Researcher: The target is a Maf-like protein from a marine metagenome. The site combines a strand edge, whose backbone needs hydrogen-bond partners, with greasy side chains that need shelter from water. How does a small binder serve both?

The target sequence is MGKPEDKAMAQNMLKTLSGKTHHVYTGVCLKWADKNIHHLFAEITMVTFRELSEADINHYIESCPPYDKAGSYGIQDWSAVFVKEIKGCYDNVVGFPISRFYEELKKLGINLLDSLSESS

The starting minibinder is MEEVEEEAKYPASEEMKRLFKKALKMMKKIMKPGETVIIPVEQAHLVYDEKTGKLKVIGKPRVFRIFRRKKR

Structure prediction before any mutation:
């Protein structure tokens, strides 16, 4: 299924992000019927890219195929050199806002760190 | 084999899977056997166009995971 079409889309997405600040929005819903929980939240992180040349974009796409990643980049790969600044939750950019998830569960009386008490 | 990770539309990256597996590991320790938890996740990248004052969606919204803890 279409690497050439996927490559052109990835190129365009990265060109759009070049030299700009963008928002990574992650919506998370927690449905836990046995506890009668239906809880929805969204985490927002701002990511600022440096200016990118077309050569830089093409090298990245060829070296780190980004087709399974929103925004056409993975923050934990070579794209780290593209990122000038992050405001907010880094793990949200990685793909799951685990810190915000922990805080939201705490509001519901569920402390995920209790899972760690037996390991120490 | 009782815990099945479901990804409905687009597969998560390996980094996302690793991070979600951390959350899953903690959830499993506090869930009772037989409980079901479903965690839909959706992510989008948005660029603010300062000239128009509007947010633009970059690419398609991606990534969700449905996670269930079984059971009995």
């Amino acid at each position: 299924m279409g690497k050439p079409e996927d490559k052109a889309m990835a190129q365009n997405m990265l060109k759009t992000l070049s030299g700009k600040t963008h928002h990574v929005y992650t919506g998370v819903c927690l449905k836990w019927a046995d506890k009668n929980i239906h809880h929805l939240f969204a985490e927002i992180t701002m990511v600022t890219f440096r200016e990118l040349s077309e050569a830089d974009i093409n090298h990245y796409i060829e070296s780190c195929p980004p087709y399974d990643k929103a925004g056409s980049y993975g923050i934990q790969d070579w794209s780290a050199v593209f990122v000038k600044e992050i405001k907010g939750c880094y793990d949200n950019v990685v793909g799951f806002p685990i810190s915000r998830f922990y805080e939201e569960l705490k509001k519901l009386g569920i402390n995920l760190l209790d899972s760690l008490s037996e390991s120490s | 084999m009782e815990e099945v990770e479901e990804e409905a539309k687009y597969p998560a990256s390996e980094e996302m899977k690793r991070l979600f597996k951390k959350a899953l590991k903690m959830m499993k320790k506090i869930m009772k056997p037989g409980e079901t938890v479903i965690i839909p996740v959706e992510q989008a990248h948005l660029v603010y166009d300062e000239k128009t004052g509007k947010l633009k969606v970059i690419g398609k919204p991606r990534v969700f995971r449905i996670f269930r803890r079984k059971k009995r």

Modeller: Its second strand pairs with the target's strand from H23 to K31, while its first helix covers the target's W32, F96, I98, F101 and L112. Every structure and binding outcome here is a computed prediction, not a measurement. Each design edits the baseline, meaning the best binder so far.

Researcher: Does binding get better or worse with E35→Q, on the binder's pairing strand?

Modeller: Most likely neither, by the prediction. Glutamine keeps the hydrogen bond to the target's W32 and removes a negative charge beside its D34. That repulsion apparently costs little, and the baseline stays.

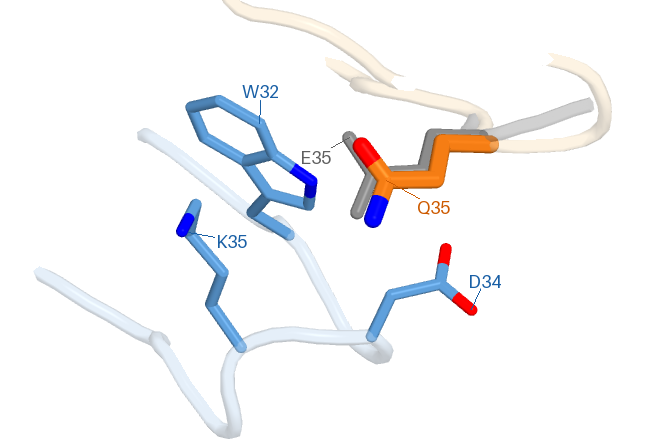
E35→Q near the target's W32, D34 and K35, with the old side chain gray, the new one orange and target residues blue. Each close-up shows one of several predicted models, with close polar atoms joined by dashes; only those that persist from model to model count as bonds in the text.

Researcher: Evaluate the effect of H45→D, V47→N and R62→E on affinity.

Modeller: Predicted affinity decreases. Originally H45 rests against the target's H22, V24 and Y73, V47 against its H22, and R62 against its A70. The variant has no reliable pose. Polar and acidic replacements may cover these surfaces poorly, but no single edit can be blamed.

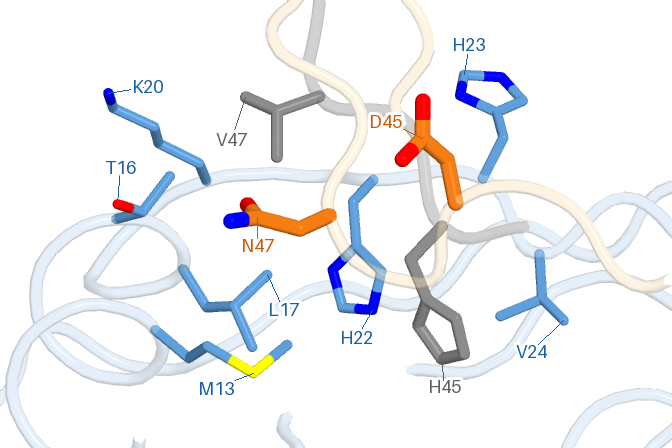
H45→D and V47→N near the target's H22, H23 and V24.

Researcher: What would you expect from Q43→L, midway along the pairing strand?

Modeller: Expect weaker binding, with no convincing placement on the target. Q43 hydrogen-bonds to the target's T26 and the backbone of its N92. Leucine's side chain can do neither, which suggests this spot needs a polar partner.

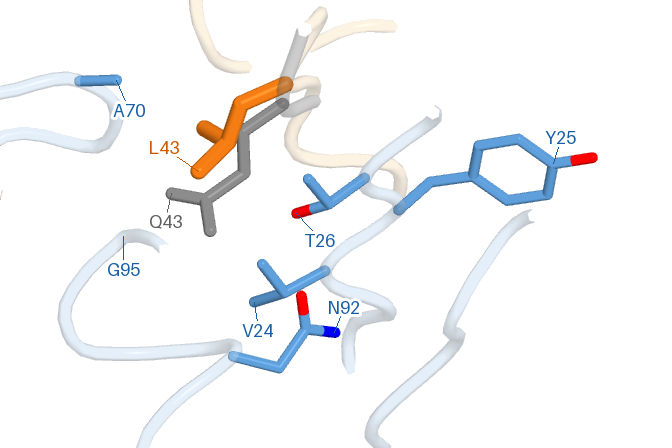
Q43→L among the target's V24, T26 and N92.

Researcher: True or false: K29→R with V37→L would cost some binding.

Modeller: False; predicted binding is retained, and the baseline stands. On the helix, arginine gives up lysine's hydrogen bond to the target's S115 backbone but lies against S115 and S119. On the strand, leucine keeps the target's W32 and also reaches its L30. These small changes may offset each other.

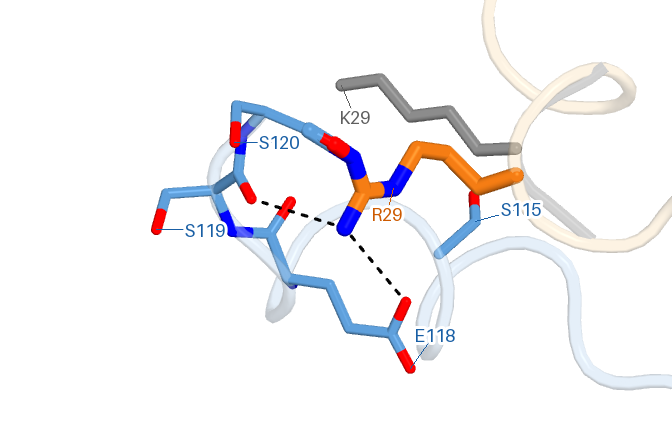
K29→R beside the target's S115 and S119.

Researcher: Is the variant with E35→Q, V41→A and L55→I a stronger binder?

Modeller: No, it's predicted to be weaker, and its pose is uncertain. E35→Q was neutral alone, so suspicion falls on the others. Alanine would shrink V41's cover over the target's V28 and F96. L55 has no consistent target contact, though it could support the fold.

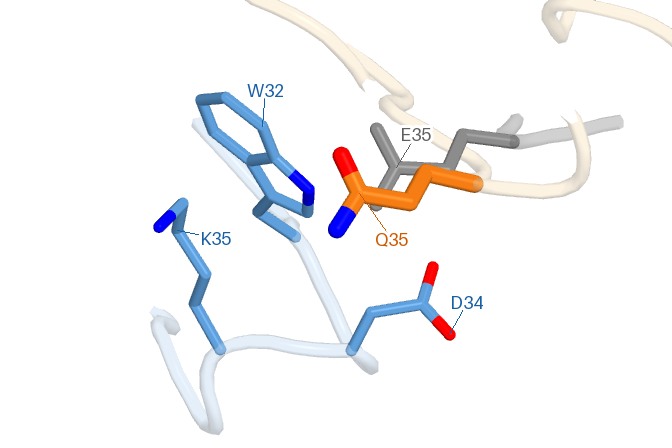
E35→Q beside the target's W32 and D34.

Researcher: Do the helix edits L19→F and M27→K improve binding?

Modeller: No, modelled binding is far worse, with no dependable pose. L19 sits on the target's D91, V94 and I98, and M27 among its W32, F101 and L112. Burying lysine's charge there is probably costly, though the bulkier phenylalanine may contribute.

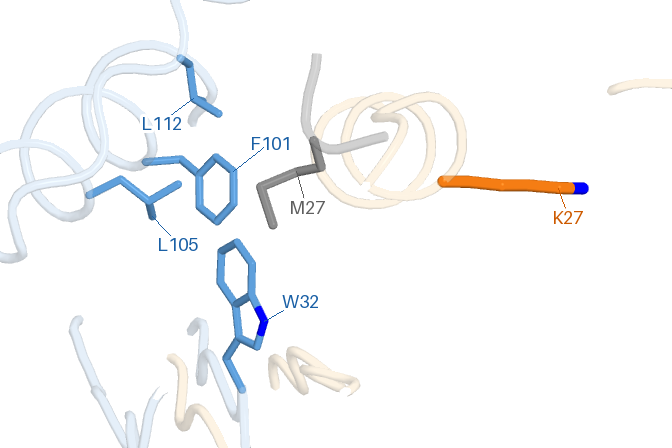
M27→K laid onto the earlier pose, among the target's W32, F101 and L112.

Researcher: Is binding better or worse with E35→V and Y48→S?

Modeller: Worse, most likely, and the model cannot settle on a pose. Valine cannot make E35's hydrogen bond to the target's W32, which glutamine preserved. Y48 has no regular contact with the target, but losing its ring might loosen the binder itself.

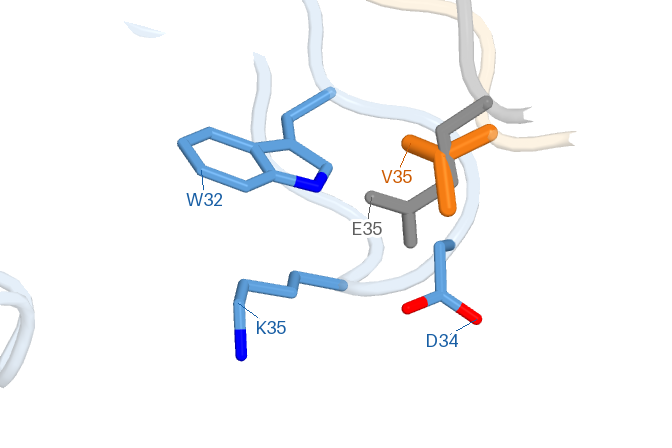
E35→V near the target's W32 and D34.

Researcher: Evaluate Q43→H.

Modeller: Predicted affinity increases, making this the baseline. Histidine keeps the hydrogen bond to the target's T26 and trades its V24 and N92 for G95. Elsewhere, the binder's E15 gains a salt bridge with the target's K69. Given leucine's result, I infer that a polar group matters here and a flat ring fits well.

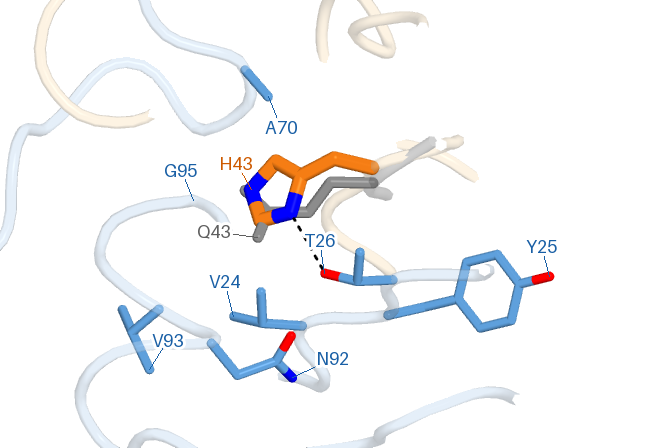
Q43→H among the target's T26, N92 and G95.

Researcher: What would you expect from M16→N, I30→L and H45→Y?

Modeller: Expect roughly unchanged binding, so none is kept. Position 16 leaves the target's G95 to touch V94 and hydrogen-bond to the F96 backbone. Position 30 moves from the target's W32 to D114 and S115. Tyrosine keeps histidine's partners and adds the target's H22. The binder's E15 loses its salt bridge, perhaps cancelling any gains.

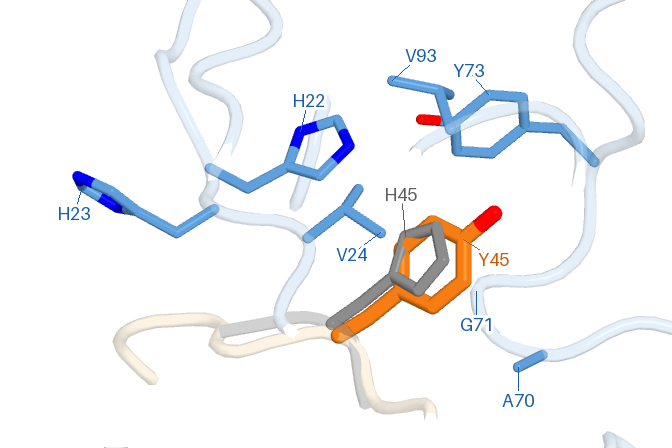
H45→Y among the target's H22, V24, A70 and Y73.

Researcher: True or false: I38→W with G59→M would cost some binding.

Modeller: True, the prediction is a loss. Tryptophan retains the backbone pairing with the target's K31 and adds side-chain contact, while methionine finds no lasting partner where glycine grazed the target's M13 and A70. The binder's T36 loses its backbone hydrogen bond to the target's D34. Bulk on the strand or lost loop flexibility could be responsible.

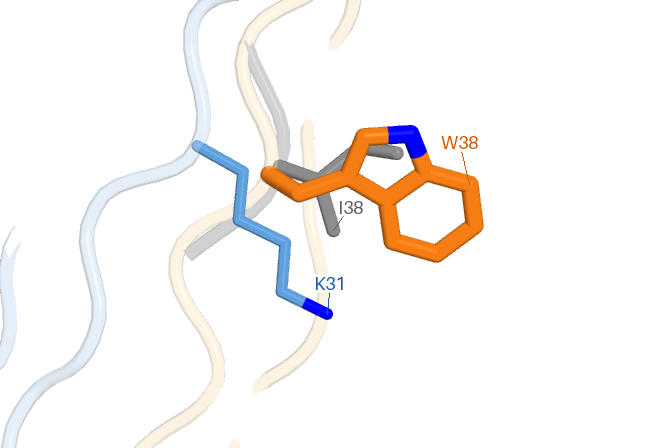
I38→W beside the target's K31.

Researcher: Is the variant with I38→E and E42→V a stronger binder?

Modeller: Yes, it's predicted to be stronger, and both edits join the baseline. The backbone pairing with the target's K31 and G27 persists. Glutamate now lies against K31, a plausible charge match, although no salt bridge appears. Valine drops a contact with the target's Y25 but generally favors strands. Either edit could supply the gain.

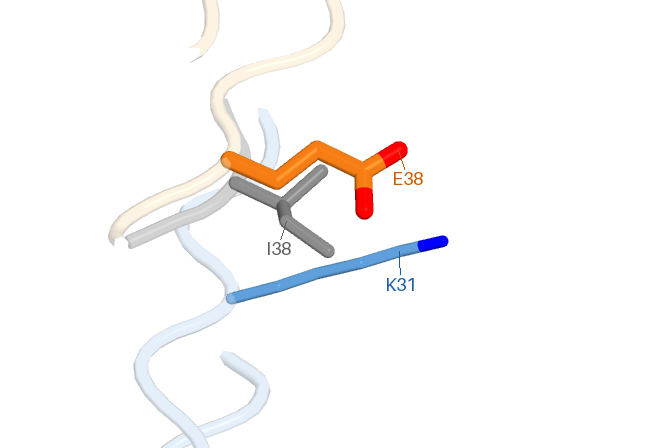
I38→E beside the target's K31.

Researcher: Do M26→F, A44→P and L55→F improve binding?

Modeller: No, computed binding is much worse, and no trustworthy pose emerges. A44 pairs with the backbone of the target's Y25, and proline lacks the amide hydrogen for full pairing. That is my main suspect, but the new rings could also crowd the target's L112 and L113 at position 26, or its H23 at position 55.

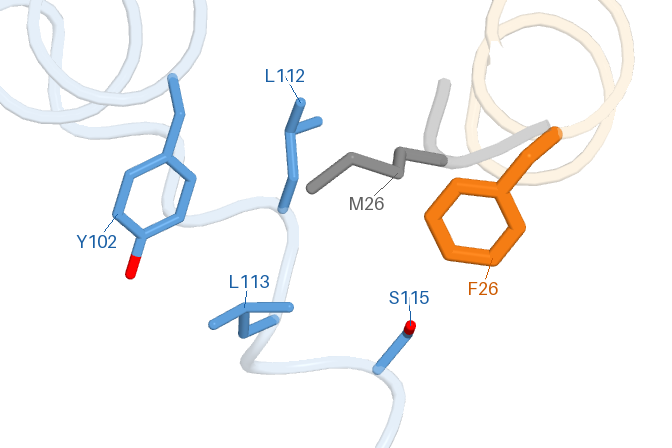
M26→F laid onto the earlier pose, near the target's L112 and L113.

Researcher: Does binding get better or worse with E15→D, E35→P and E38→Q?

Modeller: Far worse, according to the model. The shorter aspartate loses the salt bridge to the target's K69 and touches V94 instead. Proline forfeits the hydrogen bond to the target's W32. Glutamine keeps the backbone pairing with the target's K31 but loses the side-chain contact. The losses may add up.

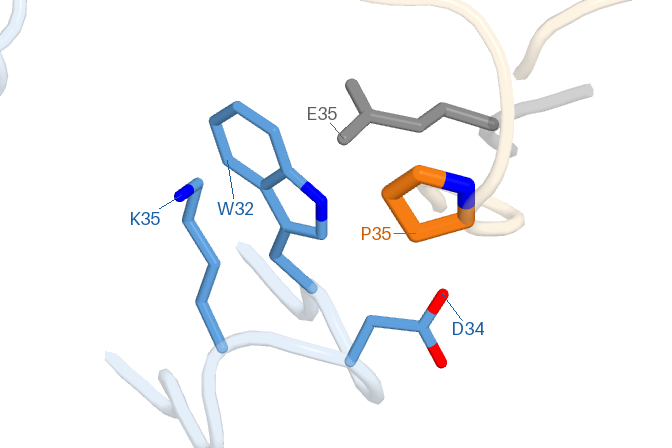
E35→P near the target's W32 and D34.

Researcher: Evaluate F20→L, I39→V and P40→A.

Modeller: Predicted affinity increases, and all three are carried forward. Leucine still covers the target's F96. Valine only brushes the surface where isoleucine met the target's L30 and F101. Alanine keeps the pairing with the target's C29 and, unlike proline, offers an amide hydrogen. A more regular strand or easier fit could explain the gain, but no edit is isolated.

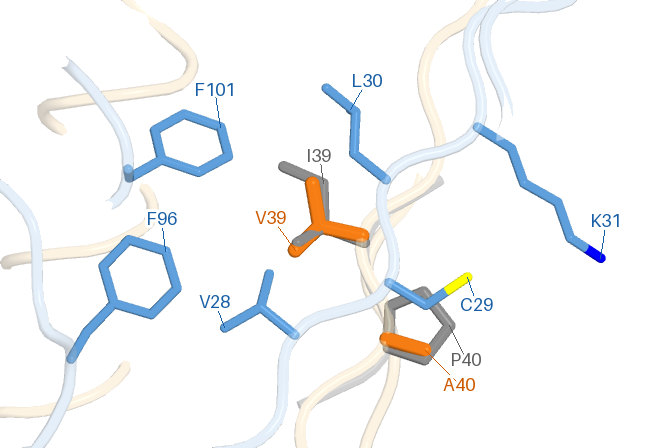
I39→V and P40→A near the target's C29, L30 and F101.

Researcher: What would you expect from L19→V with A40→S?

Modeller: Expect about the same binding, leaving the baseline in place. Valine stays on the target's V94 and F96, exchanging D91 for I98. Serine preserves the pairing with the target's C29, which depends on backbone atoms.

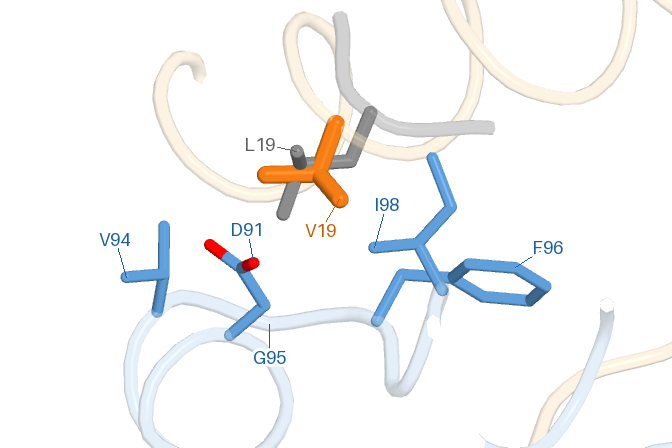
L19→V near the target's V94, F96 and I98.

Researcher: True or false: L19→R with M31→I would cost some binding.

Modeller: True, modelled binding falls. Arginine forms a salt bridge with the target's D91 but leaves its F96, while isoleucine touches the target's W32 as methionine did. The ion pair may not repay the lost nonpolar cover, though the loop edit could also matter.

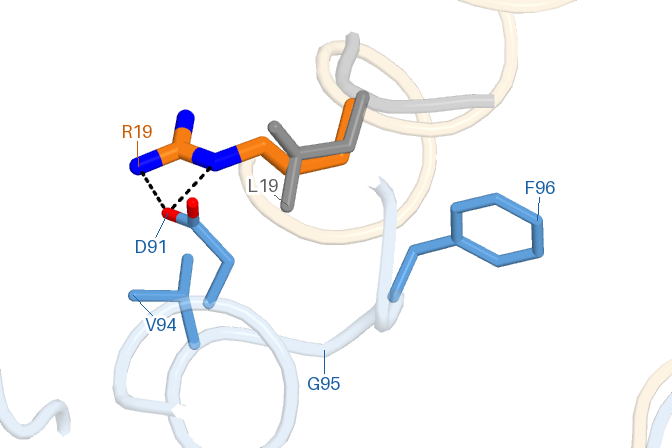
L19→R near the target's D91, V94 and F96.

Researcher: Is the variant with L19→E, V39→I and A44→T stronger?

Modeller: No, it's predicted to bind about as well, and the baseline holds. Glutamate sits near the target's like-charged D91 yet keeps V94 and F96. Isoleucine regains the target's L30 and F101, and threonine adds packing on its Y25. Those contacts may compensate, or covering F96 may matter more than charge at position 19.

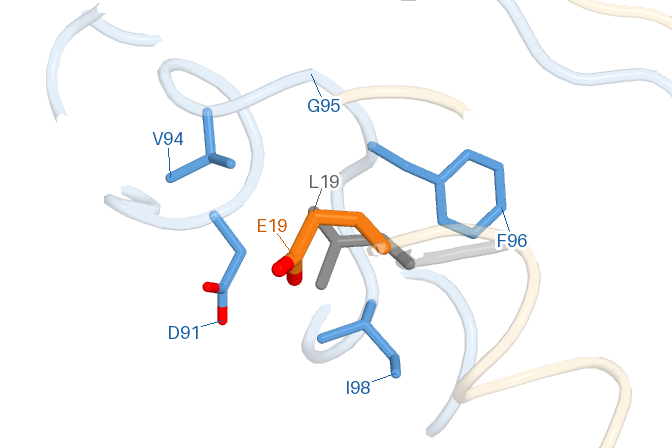
L19→E near the target's D91, V94 and F96.

Researcher: Do E15→L, M16→H and E35→K improve binding?

Modeller: No, predicted binding drops sharply and the pose shifts. Leucine cannot keep the salt bridge to the target's K69, and lysine loses the hydrogen bond to its W32. Histidine leaves the target's G95, hydrogen-bonds to D91 and occupies V94 and F96, which the binder's L19 vacates. These new contacts seem not to replace the old arrangement.

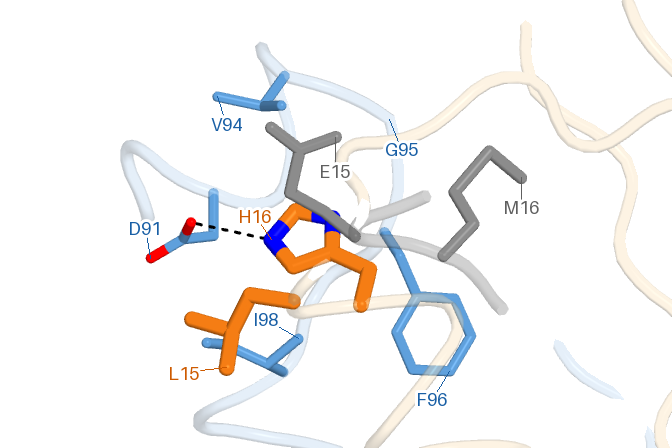
M16→H and E15→L near the target's D91, V94, F96 and I98, with the old binder laid onto the new pose.

Researcher: Is binding better or worse with H43→Q and I58→P?

Modeller: Much worse, by the prediction. Glutamine keeps the hydrogen bond to the target's T26 and recovers N92 but loses G95, undoing an earlier gain. Proline hardly reaches the target's M13 and leaves L17, both of which isoleucine covered. Both edits plausibly contribute.

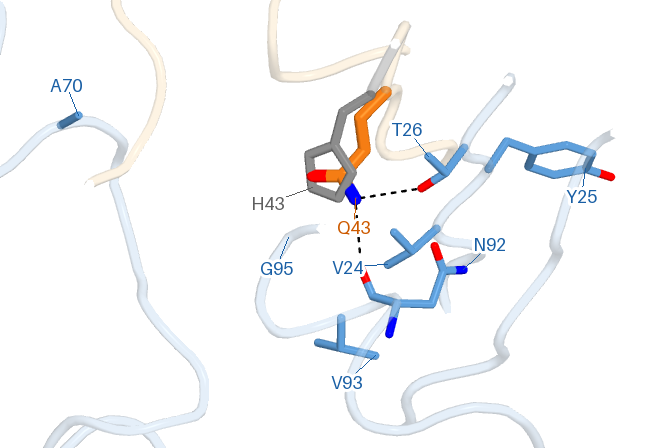
H43→Q among the target's V24, T26, N92 and G95.

Researcher: Which design is best overall?

Modeller: The one carrying F20→L, I38→E, I39→V, P40→A, E42→V and Q43→H. It is predicted to bind far better than the start, with a confidently modelled interface.

Its sequence is MEEVEEEAKYPASEEMKRLLKKALKMMKKIMKPGETVEVAVVHAHLVYDEKTGKLKVIGKPRVFRIFRRKKR

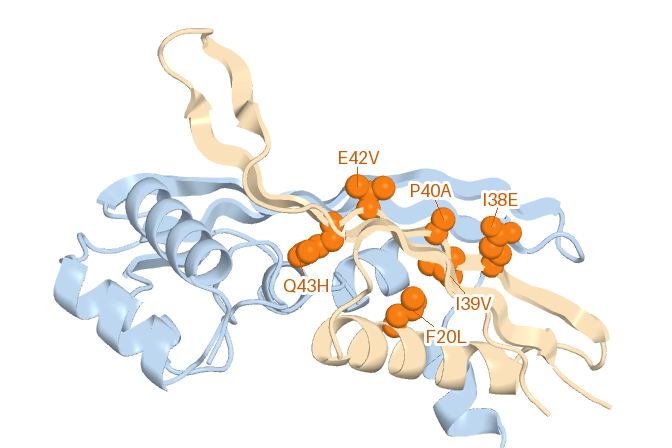
The final complex, with the target pale blue, the binder pale orange and side chains that differ from the start as orange spheres.

Researcher: What does this target want from a binder?

Modeller: The predictions favor a proline-free strand pairing through binder positions 38, 40, 42, 44 and 46. Histidine at 43, hydrogen-bonded to the target's T26, has the clearest support. The other preferences come largely from combined edits and are less certain.

They favor nonpolar side chains at binder positions 20, 23, 26, 27 and 41 over the target's hydrophobic patch, and at 58 over its M13 and L17. Position 19 tolerates variety, provided it seems to cover the target's F96, and 45 accepts histidine or tyrosine. Glutamate suits 15 and 38, near the target's K69 and K31, while glutamate or glutamine at 35 can hydrogen-bond to its W32.

They disfavor leucine at 43, buried charge at 27, proline at 35, 44 or 58, and giving up nonpolar cover for a salt bridge.